The target is a DUF4176 domain-containing protein from Eubacteriales.

Target sequence: MNRLLPVGSVVMLDLDIKEKVMIIGRLMKMTEEDGTIWDYCGCIIPQGLQNPEQIRLFNHKDIRRLLFVGYQDEEELGYSLALSEEKEKNK

Starting nanobody, numbered sequentially along the chain: DVQLQESGGGLVQAGGSLRLSCAASGSISRFIIMGWWRQAPGKEREFVARITNMGDTKLADSVKGRFTISIDSAENTLALQMNRLKPEDTAVYYCFAKSWDSYWGQGTQVTVSS

All structures and effects on binding described here come from computation, and none has been measured.

## Design 1: positions 50 and 100

With p.Arg50Tyr/p.Trp100Tyr, predicted affinity decreases sharply from that of the starting nanobody, the first template. The binder's Arg50 (CDR2) normally forms a salt bridge with target Asp34, hydrogen-bonds to Thr36 and lies against Trp38. Its Trp100 (CDR3) covers target Leu49, Asn51, Pro52 and Ile55. Tyrosine cannot supply the salt bridge, a plausible cost, but the variant has no reliable pose.

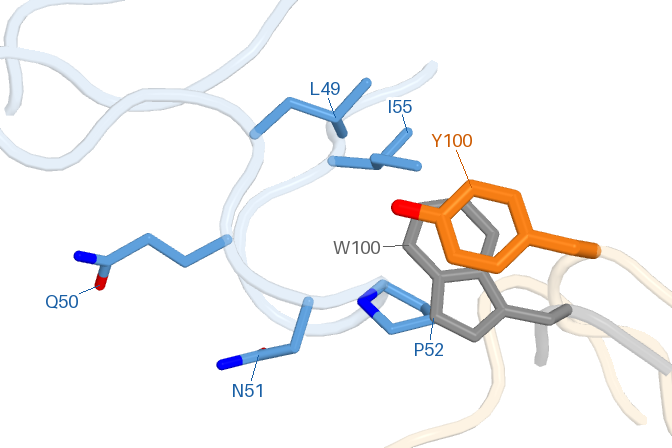
Binder p.Trp100Tyr near target Leu49, Pro52 and Ile55, with the old side chain gray, the new one orange and target residues blue. The close-ups each come from a single predicted structure, whose polar contacts are dashed; the text counts only contacts that most of the models share.

## Design 2: positions 32, 54 and 99

Computed binding goes down steeply for p.Ile32Gln/p.Met54Ile/p.Ser99Asp. In the template, Ile32 (CDR1) rests on target Pro52, Ile55 and Leu57, Met54 (CDR2) on target Leu13 and Arg56, and Ser99 (CDR3) on target Pro52. An amide and a carboxylate may suit this largely nonpolar surface poorly, although the model cannot place the variant with confidence.

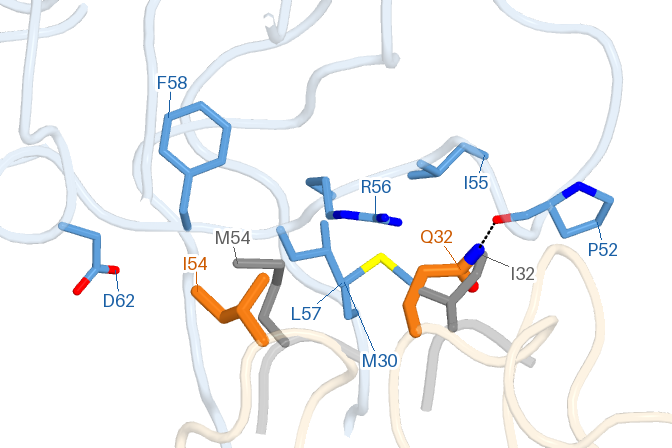
Binder p.Ile32Gln/p.Met54Ile beside target Pro52, Ile55, Arg56 and Leu57.

## Design 3: positions 56 and 100

The pair p.Asp56Ser/p.Trp100Met is computed to be unfavorable. It shortens the binder's CDR2 side chain facing target Trp38 and removes the aromatic ring over target Pro52 and Ile55. Either replacement could reduce packing, but no dependable complex emerges to distinguish them.

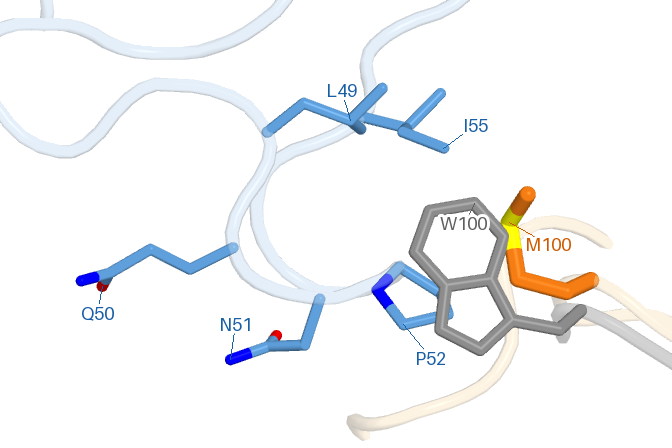
Binder p.Trp100Met near target Leu49, Pro52 and Ile55.

## Design 4: positions 56 and 99

Predicted affinity increases with p.Asp56His/p.Ser99Ala. The binder's His56 retains the contact with target Trp38 and adds a hydrogen bond to target Asp62, a carboxylate that aspartate would tend to repel. Binder Ala99 meets target Pro52 as serine did. The new bond is a likely explanation, though the replacements are not tested separately. Both are carried forward in the new template.

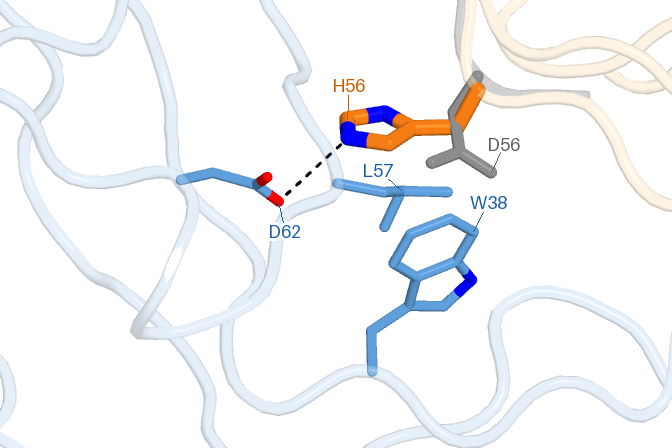
Binder p.Asp56His with target Trp38, Leu57 and Asp62.

## Design 5: positions 29, 32 and 100

The combination p.Ser29Lys/p.Ile32Glu/p.Trp100Tyr is computed to be strongly unfavorable. The template's Ser29 (CDR1) hydrogen-bonds to target Glu53, while its Ile32 and Trp100 share target Pro52 and Ile55. Burying glutamate on this hydrophobic patch would probably be costly, but the new contacts are too uncertain to read.

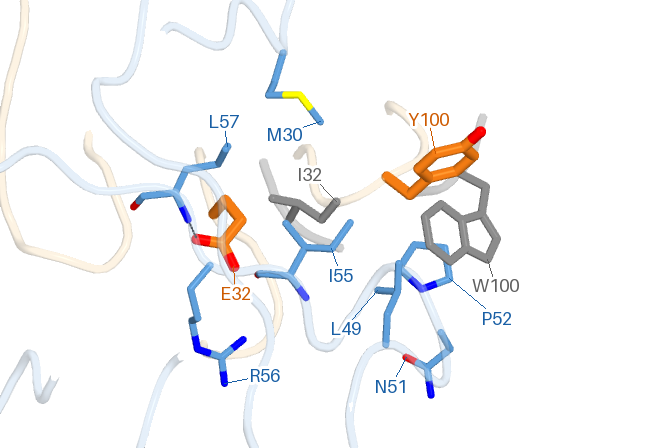
Binder p.Ile32Glu/p.Trp100Tyr around target Pro52, Ile55 and Leu57.

## Design 6: positions 30 and 50

For p.Arg30Ser/p.Arg50Leu, computed binding goes down. Binder position 30 (CDR1) only grazes target Pro52 and Glu53 with either side chain. Binder Leu50 still reaches target Trp38 but loses the salt bridge to Asp34 and the hydrogen bond to Thr36. Nearby contacts rearrange, yet nonpolar packing apparently does not make up for these polar interactions.

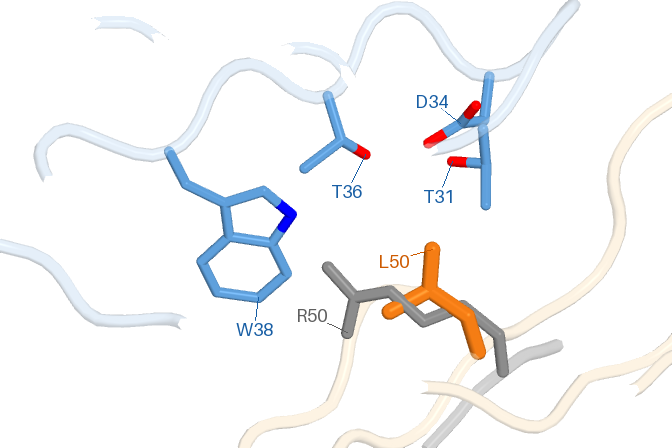
Binder p.Arg50Leu facing target Asp34, Thr36 and Trp38.

## Design 7: positions 56 and 98

Predicted affinity decreases greatly with p.His56Ser/p.Lys98Glu. Binder Ser56 loses the bond to target Asp62 and scarcely reaches Trp38. In CDR3, Glu98 keeps lysine's packing on target Met30 and Thr31, and adds hydrogen bonds to Thr31 and the backbone of Thr31 and Glu32. These may be outweighed by the loss of histidine, or by placing negative charge beside an acidic target loop.

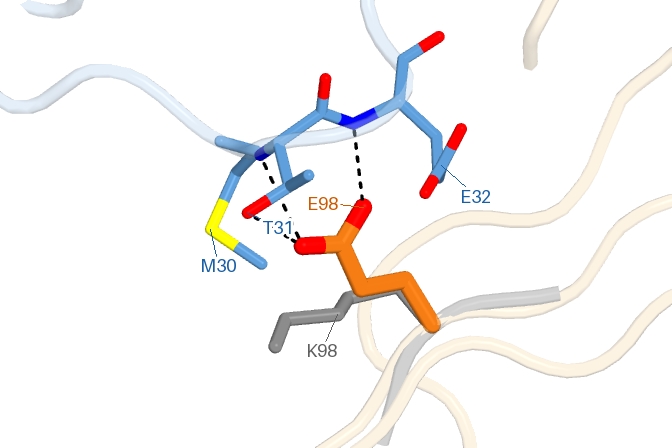
Binder p.Lys98Glu beside target Met30, Thr31 and Glu32.

## Design 8: positions 56 and 96

Computed binding is essentially unchanged by p.His56Tyr/p.Phe96Leu, and the template is retained. Binder Tyr56 trades the hydrogen bond for broader packing across target Trp38, Phe58 and Asp62. In CDR3, Leu96 gives up phenylalanine's contacts with target Thr31 and Glu33. Both replacements may be tolerated, or a gain from one may cancel a loss from the other.

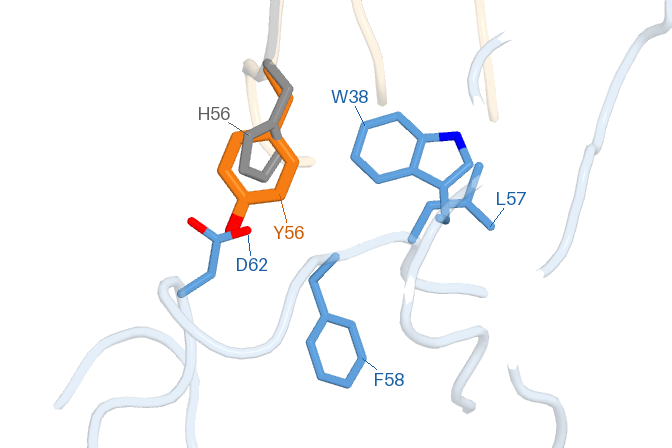
Binder p.His56Tyr among target Trp38, Phe58 and Asp62.

## Design 9: positions 54, 56 and 100

A large decrease in predicted affinity follows p.Met54Gln/p.His56Ser/p.Trp100Phe. Binder Gln54 keeps target Arg56 but loses the hydrophobic contact with Leu13, and binder Ser56 again withdraws from target Trp38 and Asp62. The binder's Phe100 preserves tryptophan's contacts and also reaches target Leu49, so the CDR2 replacements seem the likelier cause.

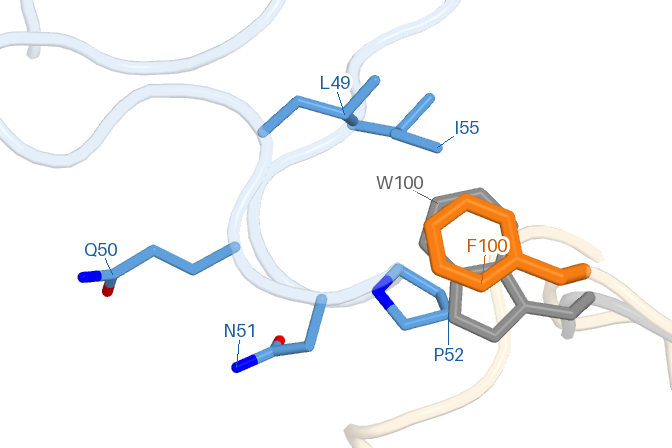
Binder p.Trp100Phe against target Leu49, Asn51, Pro52 and Ile55.

## Design 10: positions 56, 96 and 98

With p.His56Phe/p.Phe96Gly/p.Lys98Arg, computed binding goes down substantially. At binder position 56, phenylalanine cannot hydrogen-bond to target Asp62. Gly96 removes the binder's ring from target Thr31 and Glu33, possibly loosening CDR3, while Arg98 enlarges the charged group facing target Met30. Without a credible pose, the cause remains open.

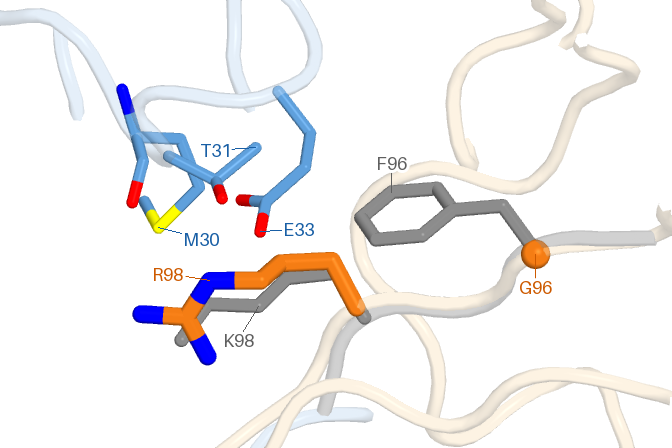
Binder p.Phe96Gly/p.Lys98Arg near target Met30, Thr31 and Glu33, with the variant laid onto the template's pose.

## Design 11: positions 32 and 98

The replacements p.Ile32Leu/p.Lys98Arg are computed to be highly unfavorable. Binder Leu32 stays on target Ile55 and Leu57 but exchanges Pro52 for Met30. Binder Arg98 only brushes target Met30 and Thr31, against which lysine packs. Both replacements preserve chemical class, suggesting that side-chain shape matters at one or both sites.

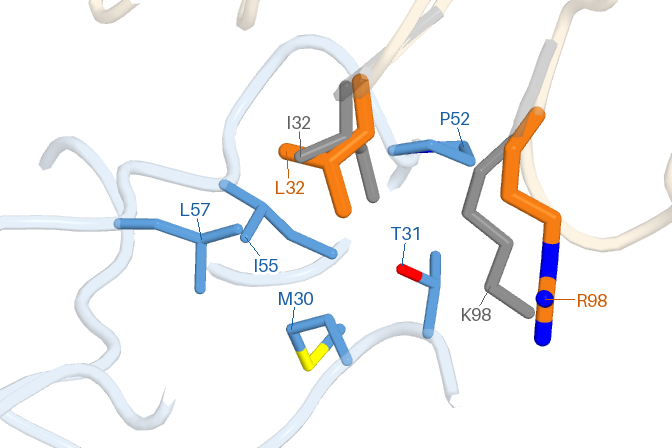
Binder p.Ile32Leu/p.Lys98Arg near target Met30, Thr31, Pro52, Ile55 and Leu57.

## Design 12: positions 50, 58 and 99

Predicted affinity decreases markedly for p.Arg50Tyr/p.Lys58His/p.Ala99Met. The template's Lys58 (CDR2) has only marginal contact with target Asp34 and Thr36, whereas its Arg50 bonds to both. Losing these positive charges may weaken recognition of the acidic loop, and binder Met99 might crowd target Pro52. No well-defined pose is available to check either idea.

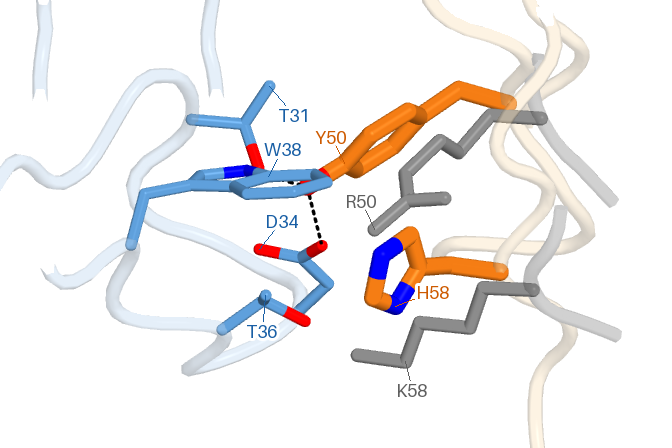
Binder p.Arg50Tyr/p.Lys58His near target Asp34, Thr36 and Trp38.

## Design 13: positions 32, 33 and 50

Computed binding goes far down with p.Ile32Trp/p.Ile33Leu/p.Arg50Gln. The template's adjacent CDR1 isoleucines share target Leu57, and its Ile33 also meets target Met30 and Asp34. Tryptophan may be too bulky here, and the neutral Gln50 cannot maintain the binder's salt bridge. The variant's placement is again uncertain.

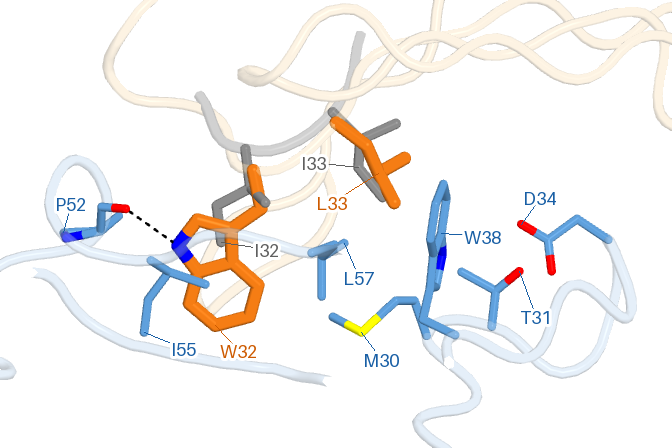
Binder p.Ile32Trp/p.Ile33Leu around target Met30, Pro52, Ile55 and Leu57.

## Design 14: positions 33 and 53

The pair p.Ile33Ser/p.Asn53Gly is computed to be very unfavorable. Binder Ser33 leaves target Met30, Asp34 and Leu57, making only faint contact with Thr31. In CDR2, Gly53 loses asparagine's hydrogen bond to the backbone of target Ile55. Binder Phe96 and Lys98 also slip from target Thr31, suggesting that the smaller side chains disturb the fit beyond their own sites.

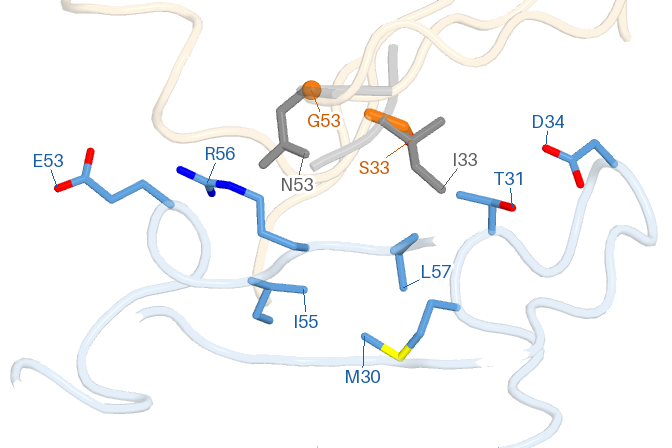
Binder p.Ile33Ser/p.Asn53Gly near target Met30, Thr31, Ile55 and Leu57.

## Design 15: positions 52 and 96

With p.Thr52Val/p.Phe96Leu, predicted affinity decreases steeply. Binder Val52 (CDR2) lies on target Trp38 as threonine does, but the neighboring Met54 loses target Arg56, and binder Leu96 hardly reaches target Glu33. Since Leu96 also occurs in the neutral design 8, the threonine hydroxyl may help to shape CDR2. The contacts alone do not explain so large an effect.

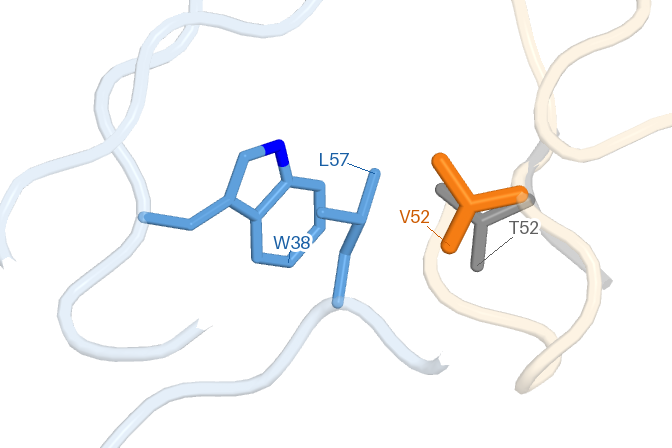
Binder p.Thr52Val beside target Trp38 and Leu57.

## Design 16: positions 57, 98 and 100

Computed binding goes up with p.Thr57Ile/p.Lys98Tyr/p.Trp100Phe. Binder Tyr98 retains packing on target Met30 and Thr31 and adds a hydrogen bond to the Met30 backbone. Binder Phe100 keeps target Pro52 and Ile55 while exchanging Asn51 for the nonpolar Leu49. Position 57 (CDR2) makes no lasting target contact before or after.

Elsewhere, binder Ser102 (CDR3) gains a hydrogen bond to target Glu33, while binder Ile33 and Phe96 lose target Met30 and Thr31, respectively. A better CDR3 fit is plausible, although no replacement can be credited alone. All three enter the new template.

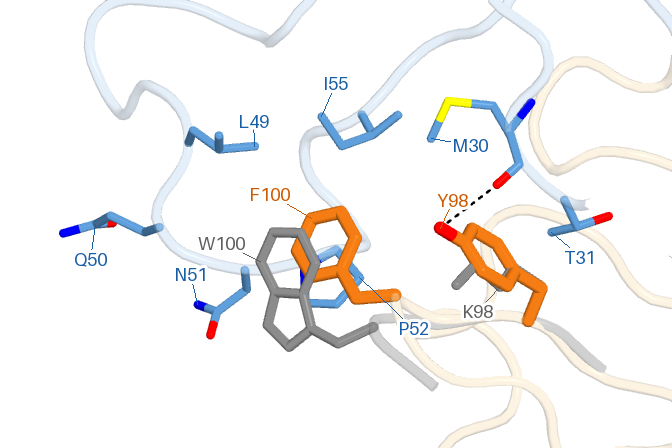
Binder p.Lys98Tyr/p.Trp100Phe against target Met30, Thr31, Leu49, Pro52 and Ile55.

## Design 17: positions 96, 98 and 100

Predicted affinity decreases sharply with p.Phe96Gly/p.Tyr98Trp/p.Phe100Val. Binder Gly96 loses target Glu33, and binder Trp98 lies on target Thr31 and Glu33 without the bond to Met30. Val100 only skims target Pro52, presumably too short to span the patch that phenylalanine covers. The binder's Ser102 also loses its hydrogen bond.

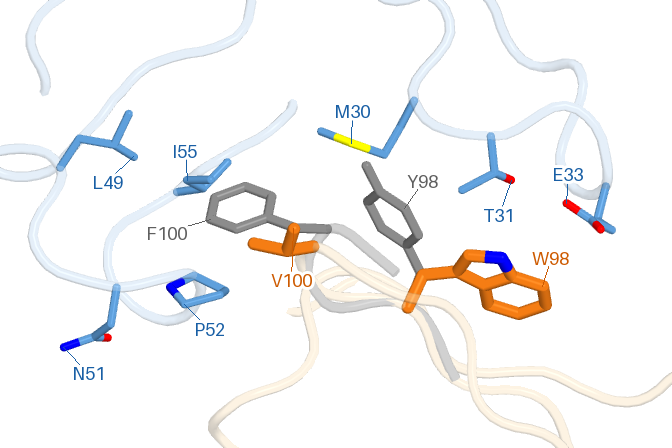
Binder p.Tyr98Trp/p.Phe100Val near target Met30, Thr31, Glu33 and Pro52.

## Design 18: positions 32, 96 and 98

For p.Ile32Val/p.Phe96Leu/p.Tyr98Ala, computed binding goes down heavily. Binder Val32 keeps target Ile55 and Leu57 but misses Pro52, while binder Leu96 still meets target Glu33. Ala98 gives up both packing and hydrogen bonding at target Met30. The shortened side chains probably leave the interface underfilled.

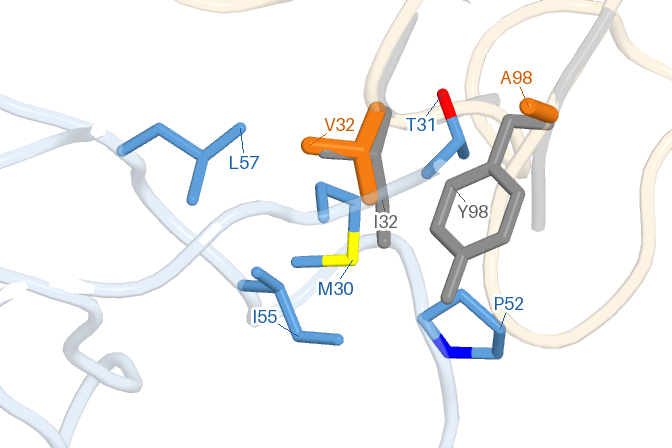
Binder p.Ile32Val/p.Tyr98Ala near target Met30, Thr31, Pro52, Ile55 and Leu57.

## Design 19: positions 96 and 98

The pair p.Phe96Arg/p.Tyr98Ser is computed to be unfavorable. Binder Arg96 forms a salt bridge with target Glu33 and a hydrogen bond to the Glu32 backbone. Binder Ser98 also bonds to target Glu33 but abandons Met30 and Thr31, while the binder's Ser102 and framework Trp104 lose their Glu33 contacts. The new polar interactions apparently do not repay those they displace.

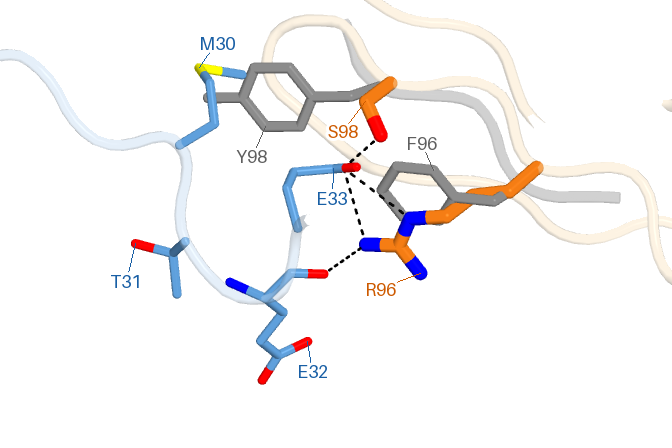
Binder p.Phe96Arg/p.Tyr98Ser beside target Met30, Thr31, Glu32 and Glu33.

## What the predictions favor

The best overall is design 16, carrying p.Asp56His/p.Thr57Ile/p.Lys98Tyr/p.Ser99Ala/p.Trp100Phe. Its predicted affinity is far above that of the starting nanobody, and its interface is modelled with moderate confidence.

Final sequence: DVQLQESGGGLVQAGGSLRLSCAASGSISRFIIMGWWRQAPGKEREFVARITNMGHIKLADSVKGRFTISIDSAENTLALQMNRLKPEDTAVYYCFAYAFDSYWGQGTQVTVSS

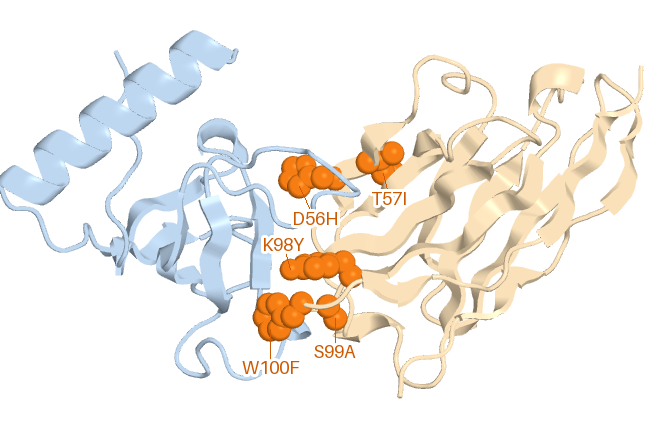
The final complex, with the target pale blue, the binder pale orange and side chains that differ from the start as orange spheres.

On the target's hydrophobic patch of Leu49, Pro52, Ile55 and Leu57, the predictions favor isoleucine at binder positions 32 and 33, a small residue at 99, and phenylalanine or tryptophan at 100. Binder Asn53 and Met54 extend this surface, bonding to the target's Ile55 backbone and packing on its Leu13, respectively.

Around target Trp38, they favor binder Arg50 for its bonds to target Asp34 and Thr36, together with binder Thr52 and a ring at position 56 that reaches target Asp62, either histidine or possibly tyrosine. Along the target's Met30 to Glu33 loop, they favor binder Tyr98, which combines packing with a backbone hydrogen bond, supported by Phe96, Ser102 and the framework's Trp37 and Trp104.

Computed binding goes down in every design that replaces binder Ile32, Ile33 or Arg50, puts serine at 56, or puts tyrosine or a nonaromatic residue at 100. Because the replacements come in groups, these are tendencies rather than isolated effects. Overall, the predictions favor adding polar bonds where packing is preserved, and disfavor trading a well-filled contact to obtain them.